Researcher: The target is the HTH lysR-type domain-containing protein from Rhizobium sullae.

Target sequence: MGDGSVDRFSSLQLFVRVVDHGSFTHVGRELGIGPPAANKQIAGLEAHVGTQFLSRTSRGLPPTNAGRELLAN

Starting minibinder: SLNPRNALLFVEFLVRLLPINLRRGEKDQAERARKAIVGDSQGAIDKIDDRVDYLEKAAKRLGADYSDEIRDLKDGKKEFIKLYKKYKNQ

Computed backbone of the complex, before any changes:
């Protein structure tokens, strides 16, 4: 039984929560992980699948077109 | 450790990602998604095999009946085998 390892499905769920809330800070409070750790987990998912799902801009974290298409389903 | 349902949901997410990248002309990203489908499916197969082996040995040792869990695991394994075969040689 894995007991703290980050798995790919949980990283996908984190991505969905970040888009819903629009910030790493809000989701970090709910899940008990810091914003840098949340960003790193989502970046790890993106690297694993070879596709970026979040734009990281000075104004926020809007999803990319690929991220929006995945969330629409 | 493996949750087969969550692993299947993740691989199904990768399957949806593949045509998105192809339609966008992102050939390298599509190849990465294909390789991830293959690798994650193989990993799930390996972990299911380990779990079935453990349960079969425990059933013999303890006189216990794990046949329902073994059947469910083998059914889930069939889905990963289909995904592996479909995407391995693309």
């Amino acid at each position: 039984m894995g007991d703290g390892s980050v798995d790919r499905f949980s990283s996908l769920q984190l991505f969905v929560r970040v888009v819903d809330h629009g910030s790493f800070t809000h989701v970090g409070r709910e899940l008990g992980i810091g914003p840098p750790a949340a960003n790193k987990q989502i970046a790890g998912l993106e690297a694993h699948v070879g596709t970026q799902f979040l734009s990281r801009t000075s104004r926020g974290l809007p999803p990319t077109n690929a991220g929006r298409e995945l969330l629409a389903n | 450790s493996l949750n087969p349902r969550n692993a299947l949901l993740f691989v199904e997410f990768l399957v949806r990602l593949l045509p998105i990248n192809l339609r966008r002309g992102e050939k390298d990203q599509a190849e990465r998604a294909r390789k991830a489908i293959v690798g994650d499916s193989q990993g799930a197969i390996d972990k299911i095999d380990d779990r079935v082996d453990y349960l079969e040995k425990a059933a013999k040792r303890l006189g216990a009946d794990y046949s329902d869990e073994i059947r469910d695991l083998k059914d889930g394994k069939k889905e990963f085998i289909k995904l592996y075969k479909k995407y391995k040689n693309q």

Modeller: All the structures and changes in binding here come from prediction, not measurement.

Researcher: The first round is Leu14Met/Ala36Lys. Binder Leu14, on helix 1, rests against target Val49, while Ala36, on helix 2, grazes target His48. What happens?

Modeller: Predicted affinity decreases sharply, and the binder has no reliable placement. Either longer side chain might crowd this patch, but their effects can't be separated.

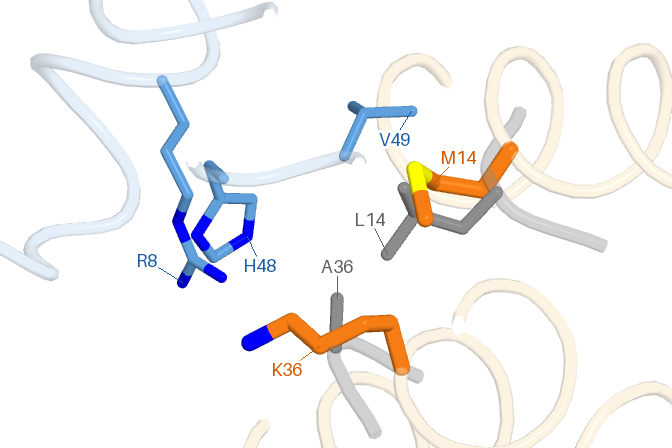
Leu14Met/Ala36Lys near target Arg8, His48 and Val49, with old side chains gray, new ones orange and target residues blue. Each close-up shows one of several predicted models, with close polar atoms joined by dashes; some don't hold up in repeat predictions, and the text doesn't count them.

Researcher: Back on the starting design, what about Ile20Ser/Arg23Leu? Ile20 touches target Glu69 and Leu70, and Arg23 forms a salt bridge with that glutamate.

Modeller: The modelled interface deteriorates badly, leaving the new contacts uncertain. Losing nonpolar cover, the charge pair or both could explain it.

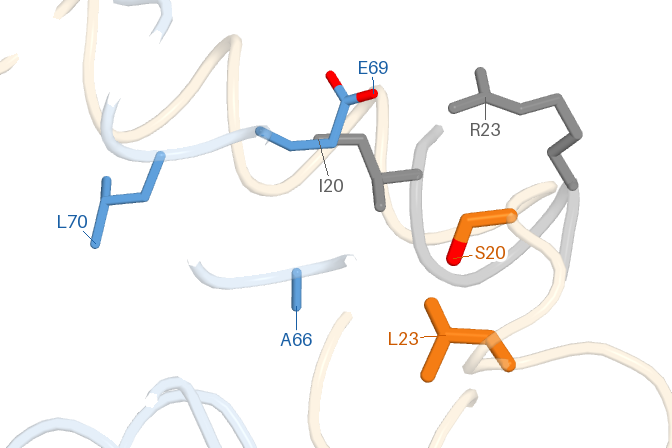
Ile20Ser/Arg23Leu beside target Ala66, Glu69 and Leu70.

Researcher: And Ile20Glu alone, at that same contact with target Glu69 and Leu70?

Modeller: Predicted affinity is much lower, with no dependable pose. A carboxylate probably suits neither neighbour, repelling the glutamate and covering the leucine poorly.

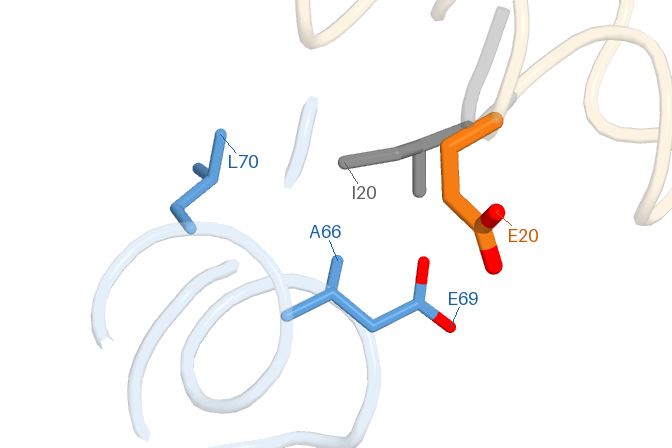
Ile20Glu laid onto the earlier design's pose, with target Ala66, Glu69 and Leu70.

Researcher: On binder helix 2, Arg32 hydrogen-bonds to the target's Ala47 backbone and lies against its Gly50. How does Arg32Lys fare?

Modeller: Predicted affinity is about the same, so the starting design remains the running best. Lysine keeps the Gly50 contact without the hydrogen bond, suggesting that bond contributes little.

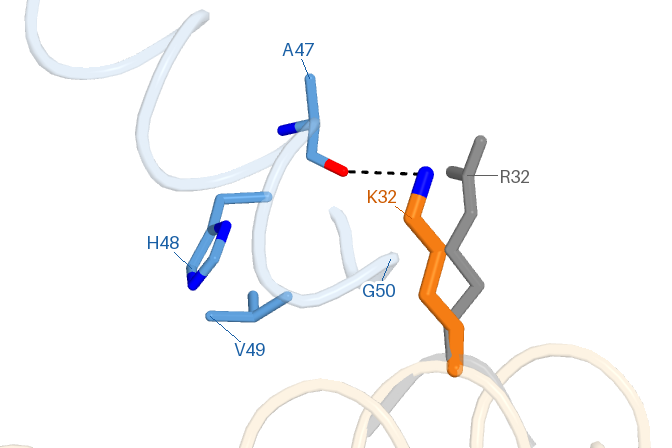
Arg32Lys alongside target Ala47, His48, Val49 and Gly50.

Researcher: Phe13, on binder helix 1, sits among target Leu12, Phe53 and Leu70. What does Phe13Leu do?

Modeller: Predicted affinity decreases greatly, and no clear binding arrangement emerges. Leucine is still hydrophobic, but may lack the reach to span those residues.

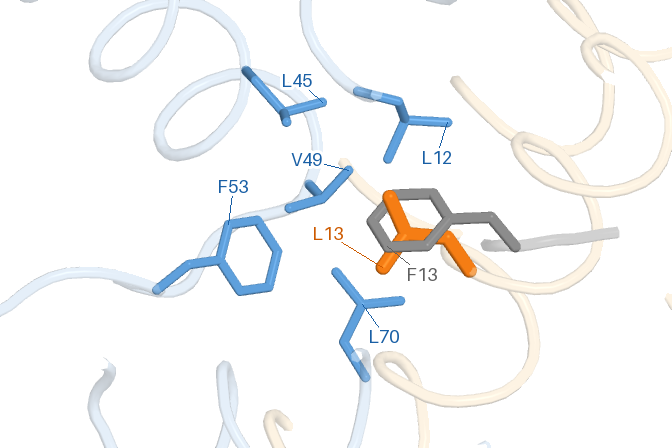
Phe13Leu among target Leu12, Leu45, Val49, Phe53 and Leu70.

Researcher: Phe13Leu/Asp40Thr replaces that ring again, along with the binder aspartate that hydrogen-bonds to target His48. What follows?

Modeller: The modelled interface deteriorates severely, with no trustworthy contacts to inspect. Phe13Leu does that alone, so this says little about threonine.

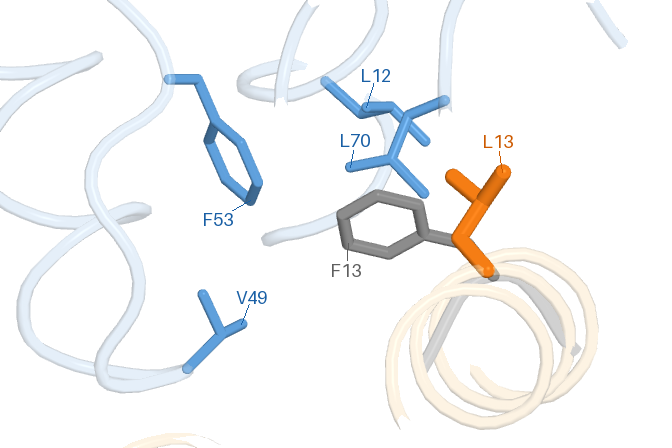
Phe13Leu overlaid on the earlier design's pose, near target Leu12, Val49, Phe53 and Leu70.

Researcher: And Phe13Leu/Ala36Val, pairing the same swap with one at the alanine that brushes target His48?

Modeller: Again predicted affinity is far lower and the pose is unresolved. Valine doesn't rescue the leucine swap, and its own effect is hidden. No swap has been kept so far.

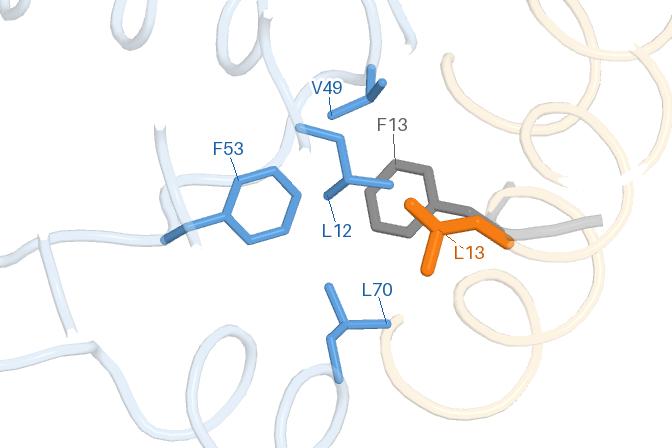
Phe13Leu superimposed on the earlier design's pose, with target Leu12, Val49, Phe53 and Leu70.

Researcher: Next is Phe13Arg/Asn21His. Phe13 contacts target Leu12, Phe53 and Leu70, and Asn21 hydrogen-bonds to target Thr51.

Modeller: Predicted affinity increases, making this the running best. The binder shifts, with Arg13 lying against target Leu12 and hydrogen-bonding to the Leu70 backbone, while His21 only skims target Thr51 and Ala66. Binder Asp40 now also presses against target His48, but binder Leu17 leaves target Val49, and binder Arg23 loses its salt bridge.

Arginine plausibly suits the site because its long stem offers nonpolar contact while its tip donates hydrogen bonds to backbone oxygen. This round alone can't divide the credit between the swaps.

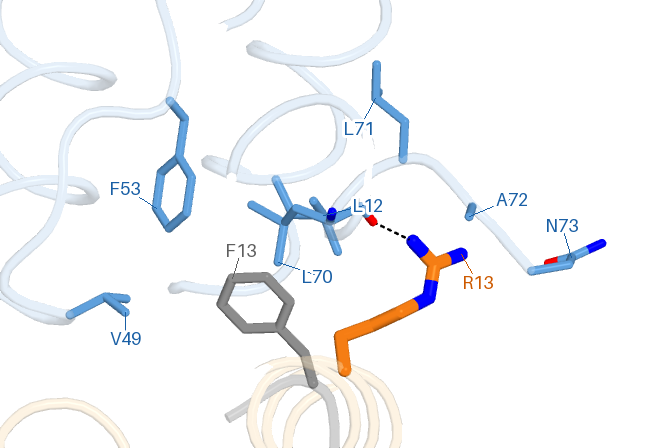
Phe13Arg with target Leu12, Phe53 and the stretch from Leu70 to Asn73.

Researcher: From that design, what about Asp40Ser? The aspartate both touches and hydrogen-bonds to target His48.

Modeller: There is a large decrease in predicted affinity, and the binder can't be placed with confidence. Serine is shorter and uncharged, so it probably can't engage the histidine as the carboxylate does. Asp40 stays.

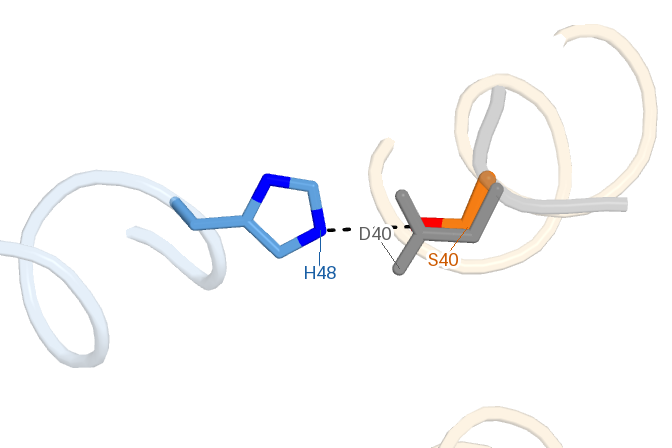
Asp40Ser next to target His48.

Researcher: Binder Leu17 now rests on target Phe53. What comes of Leu17Phe?

Modeller: Predicted affinity is lower, so leucine is retained. The ring reaches target Ala66, Glu69 and Leu70 as well as Phe53, so the contacts alone don't explain the decline. It may crowd the area where binder Arg13 meets the target backbone.

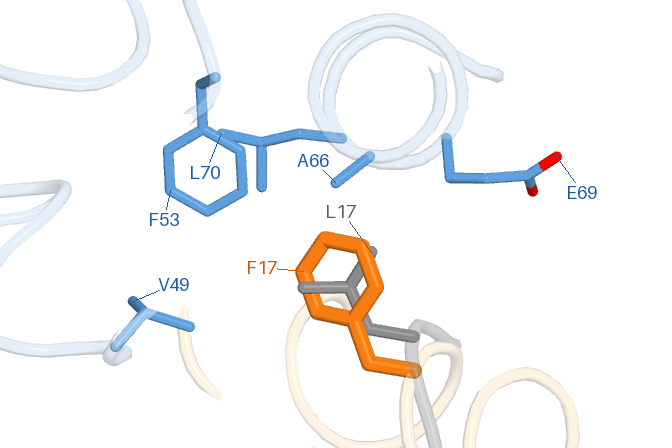
Leu17Phe among target Val49, Phe53, Ala66, Glu69 and Leu70.

Researcher: In the running best, Arg32 lies against target Gly50 and hydrogen-bonds to its backbone. How about Arg32Ser?

Modeller: The modelled interface improves, and the swap is carried forward. Serine makes only light contact with target Val49 and Gly50, while binder His21 gains a hydrogen bond to target Thr51. Since lysine made little difference earlier, a short side chain may let this target loop settle more comfortably than a long, charged one.

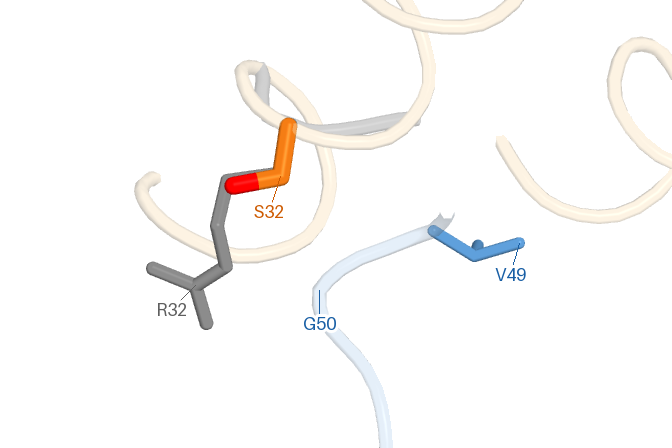
Arg32Ser beside target Val49 and Gly50.

Researcher: Then Leu14Val, where the binder's leucine meets target Val49?

Modeller: Predicted affinity is higher, and this becomes the running best. Valine keeps the Val49 contact. Binder Leu17 gains contact with target Glu69, and binder Ala36 with target His48. Meanwhile, binder Arg13 leaves target Leu12, and binder His21 loses its hydrogen bond to target Thr51. The smaller side chain may let both helices seat more snugly.

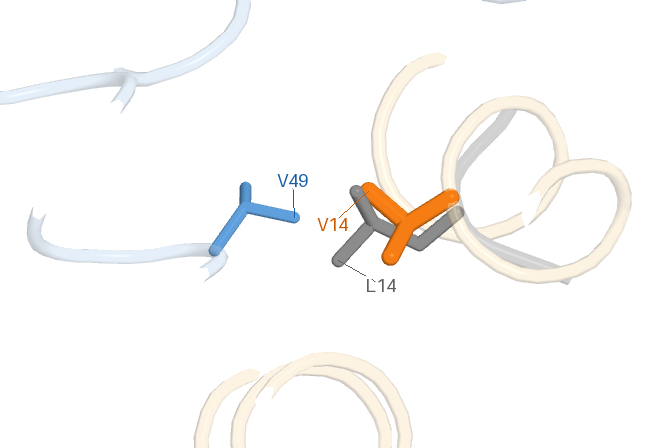
Leu14Val facing target Val49.

Researcher: What about Arg13Ile/Ser32Lys? Arg13 now hydrogen-bonds to the target backbone at Leu70, Leu71 and Ala72, and Ser32 sits against target Gly50.

Modeller: The modelled interface deteriorates greatly, without a credible pose, and neither swap is kept. Isoleucine's side chain can't make those hydrogen bonds, a likely cause, though restoring length at position 32 may also cost something.

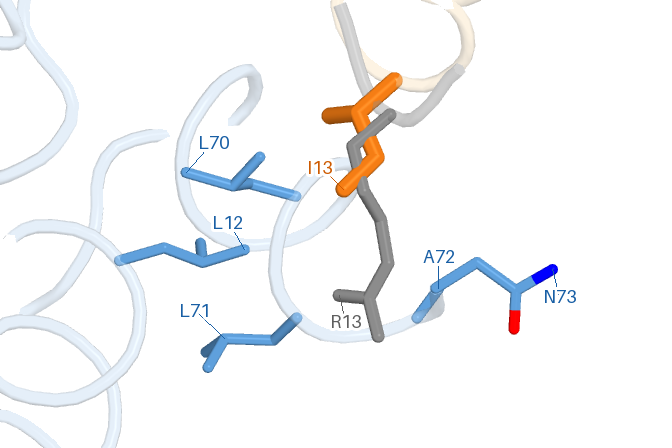
Arg13Ile near target Leu12, Leu70, Leu71, Ala72 and Asn73.

Researcher: Binder Ala36 is tucked against target His48. What does Ala36Tyr give?

Modeller: Much lower predicted affinity, and the binder's position becomes uncertain. A space that accommodates a methyl group probably has no room for an aromatic ring.

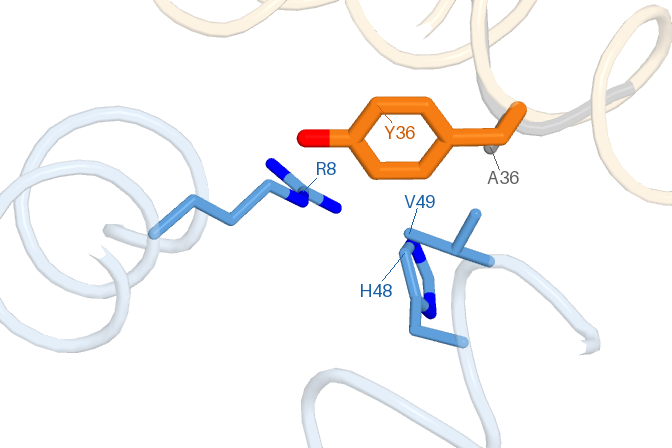
Ala36Tyr with target Arg8, His48 and Val49.

Researcher: Asn6Asp/Ala36Asp changes that same alanine and also Asn6, which touches target Phe9. How does it fare?

Modeller: Predicted affinity decreases steeply, with no reliable structure, so the running best stands. Both swaps put charge at close contacts, where shedding water could be costly, and Asp36 might also repel the binder's own Asp40. Neither can be singled out.

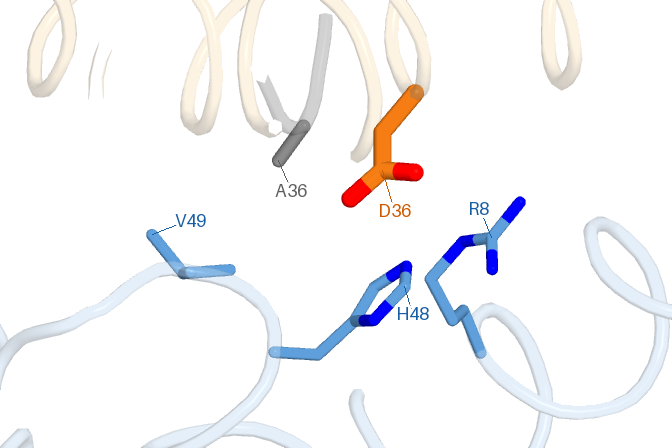
Ala36Asp near target Arg8, His48 and Val49.

Researcher: Arg13Phe puts the original ring in place of the arginine bonded to the target's Leu70, Leu71 and Ala72 backbone. What happens?

Modeller: Predicted affinity is far lower, so arginine stays. The ring contacts target Phe53 and Leu70, but the backbone bonds vanish. Binder Arg16 also loses its hydrogen bond to the target's Ala72 backbone, and binder Leu17 leaves target Glu69, although His21 regains its bond to target Thr51.

This isolates position 13. In this design, hydrogen bonding to the end of the target helix, where backbone oxygens tend to lack partners, appears more valuable than aromatic packing.

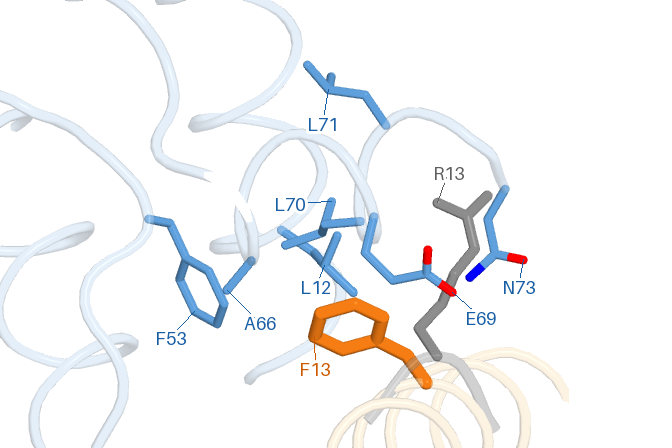
Arg13Phe among target Leu12, Phe53, Glu69, Leu70 and Leu71.

Researcher: And His21Leu, where the binder's histidine leans on target Thr51?

Modeller: Predicted affinity is essentially unchanged, and histidine is kept. Leucine makes no lasting target contact, while binder Ser32 gains a hydrogen bond to the target's Val49 backbone. Either the Thr51 contact matters little or the new bond offsets its loss.

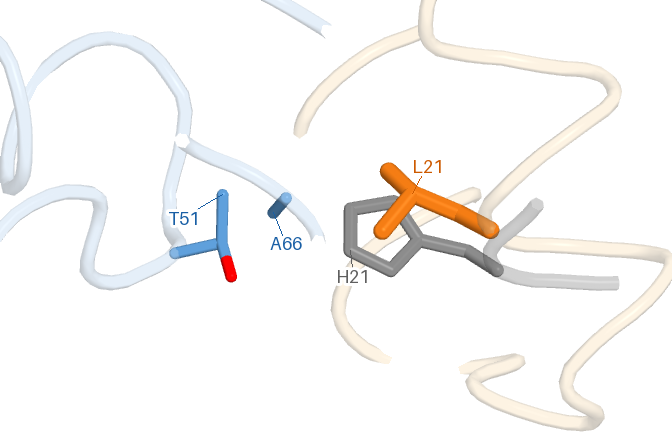
His21Leu beside target Thr51 and Ala66.

Researcher: Which design is best overall?

Modeller: The one carrying Phe13Arg/Leu14Val/Asn21His/Arg32Ser. Its predicted affinity is much higher than the starting design's, and its interface is modelled with confidence.

Final sequence: SLNPRNALLFVERVVRLLPIHLRRGEKDQAESARKAIVGDSQGAIDKIDDRVDYLEKAAKRLGADYSDEIRDLKDGKKEFIKLYKKYKNQ

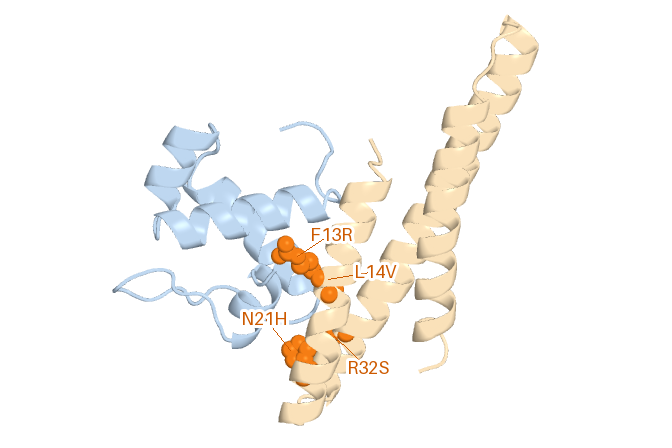
The whole final complex, with the target pale blue, the binder pale orange and side chains that differ from the start as orange spheres.

Researcher: So what does this target want from a binder?

Modeller: The predictions favor a nonpolar face with hydrogen bonds at its edges. On binder helix 1, Arg13 bonds to the target backbone from Leu70 to Ala72, supported by binder Arg16. Moderate size suits the packing positions, with valine preferred to leucine at 14, against target Val49, and leucine to phenylalanine at 17, against target Phe53. Binder Ile20 provides nonpolar contact with target Glu69. Binder Asn6, Leu9 and Phe10 cover the region around target Phe9 and Leu12, though no round isolates their contributions.

On helix 2, the predictions favor small residues, Ser32 by target Gly50 and Ala36 by target His48, with Asp40 hydrogen-bonding to that histidine. The backbones also meet directly, through a hydrogen bond between binder Ala33 and target Val49.

On the binder, they argue against leucine or phenylalanine in place of arginine's long, hydrogen-bonding side chain at 13, negative charge at 20, bulk at 36 and shortening Asp40 to serine. Position 21 looks more tolerant, and extra contacts alone don't guarantee higher predicted affinity.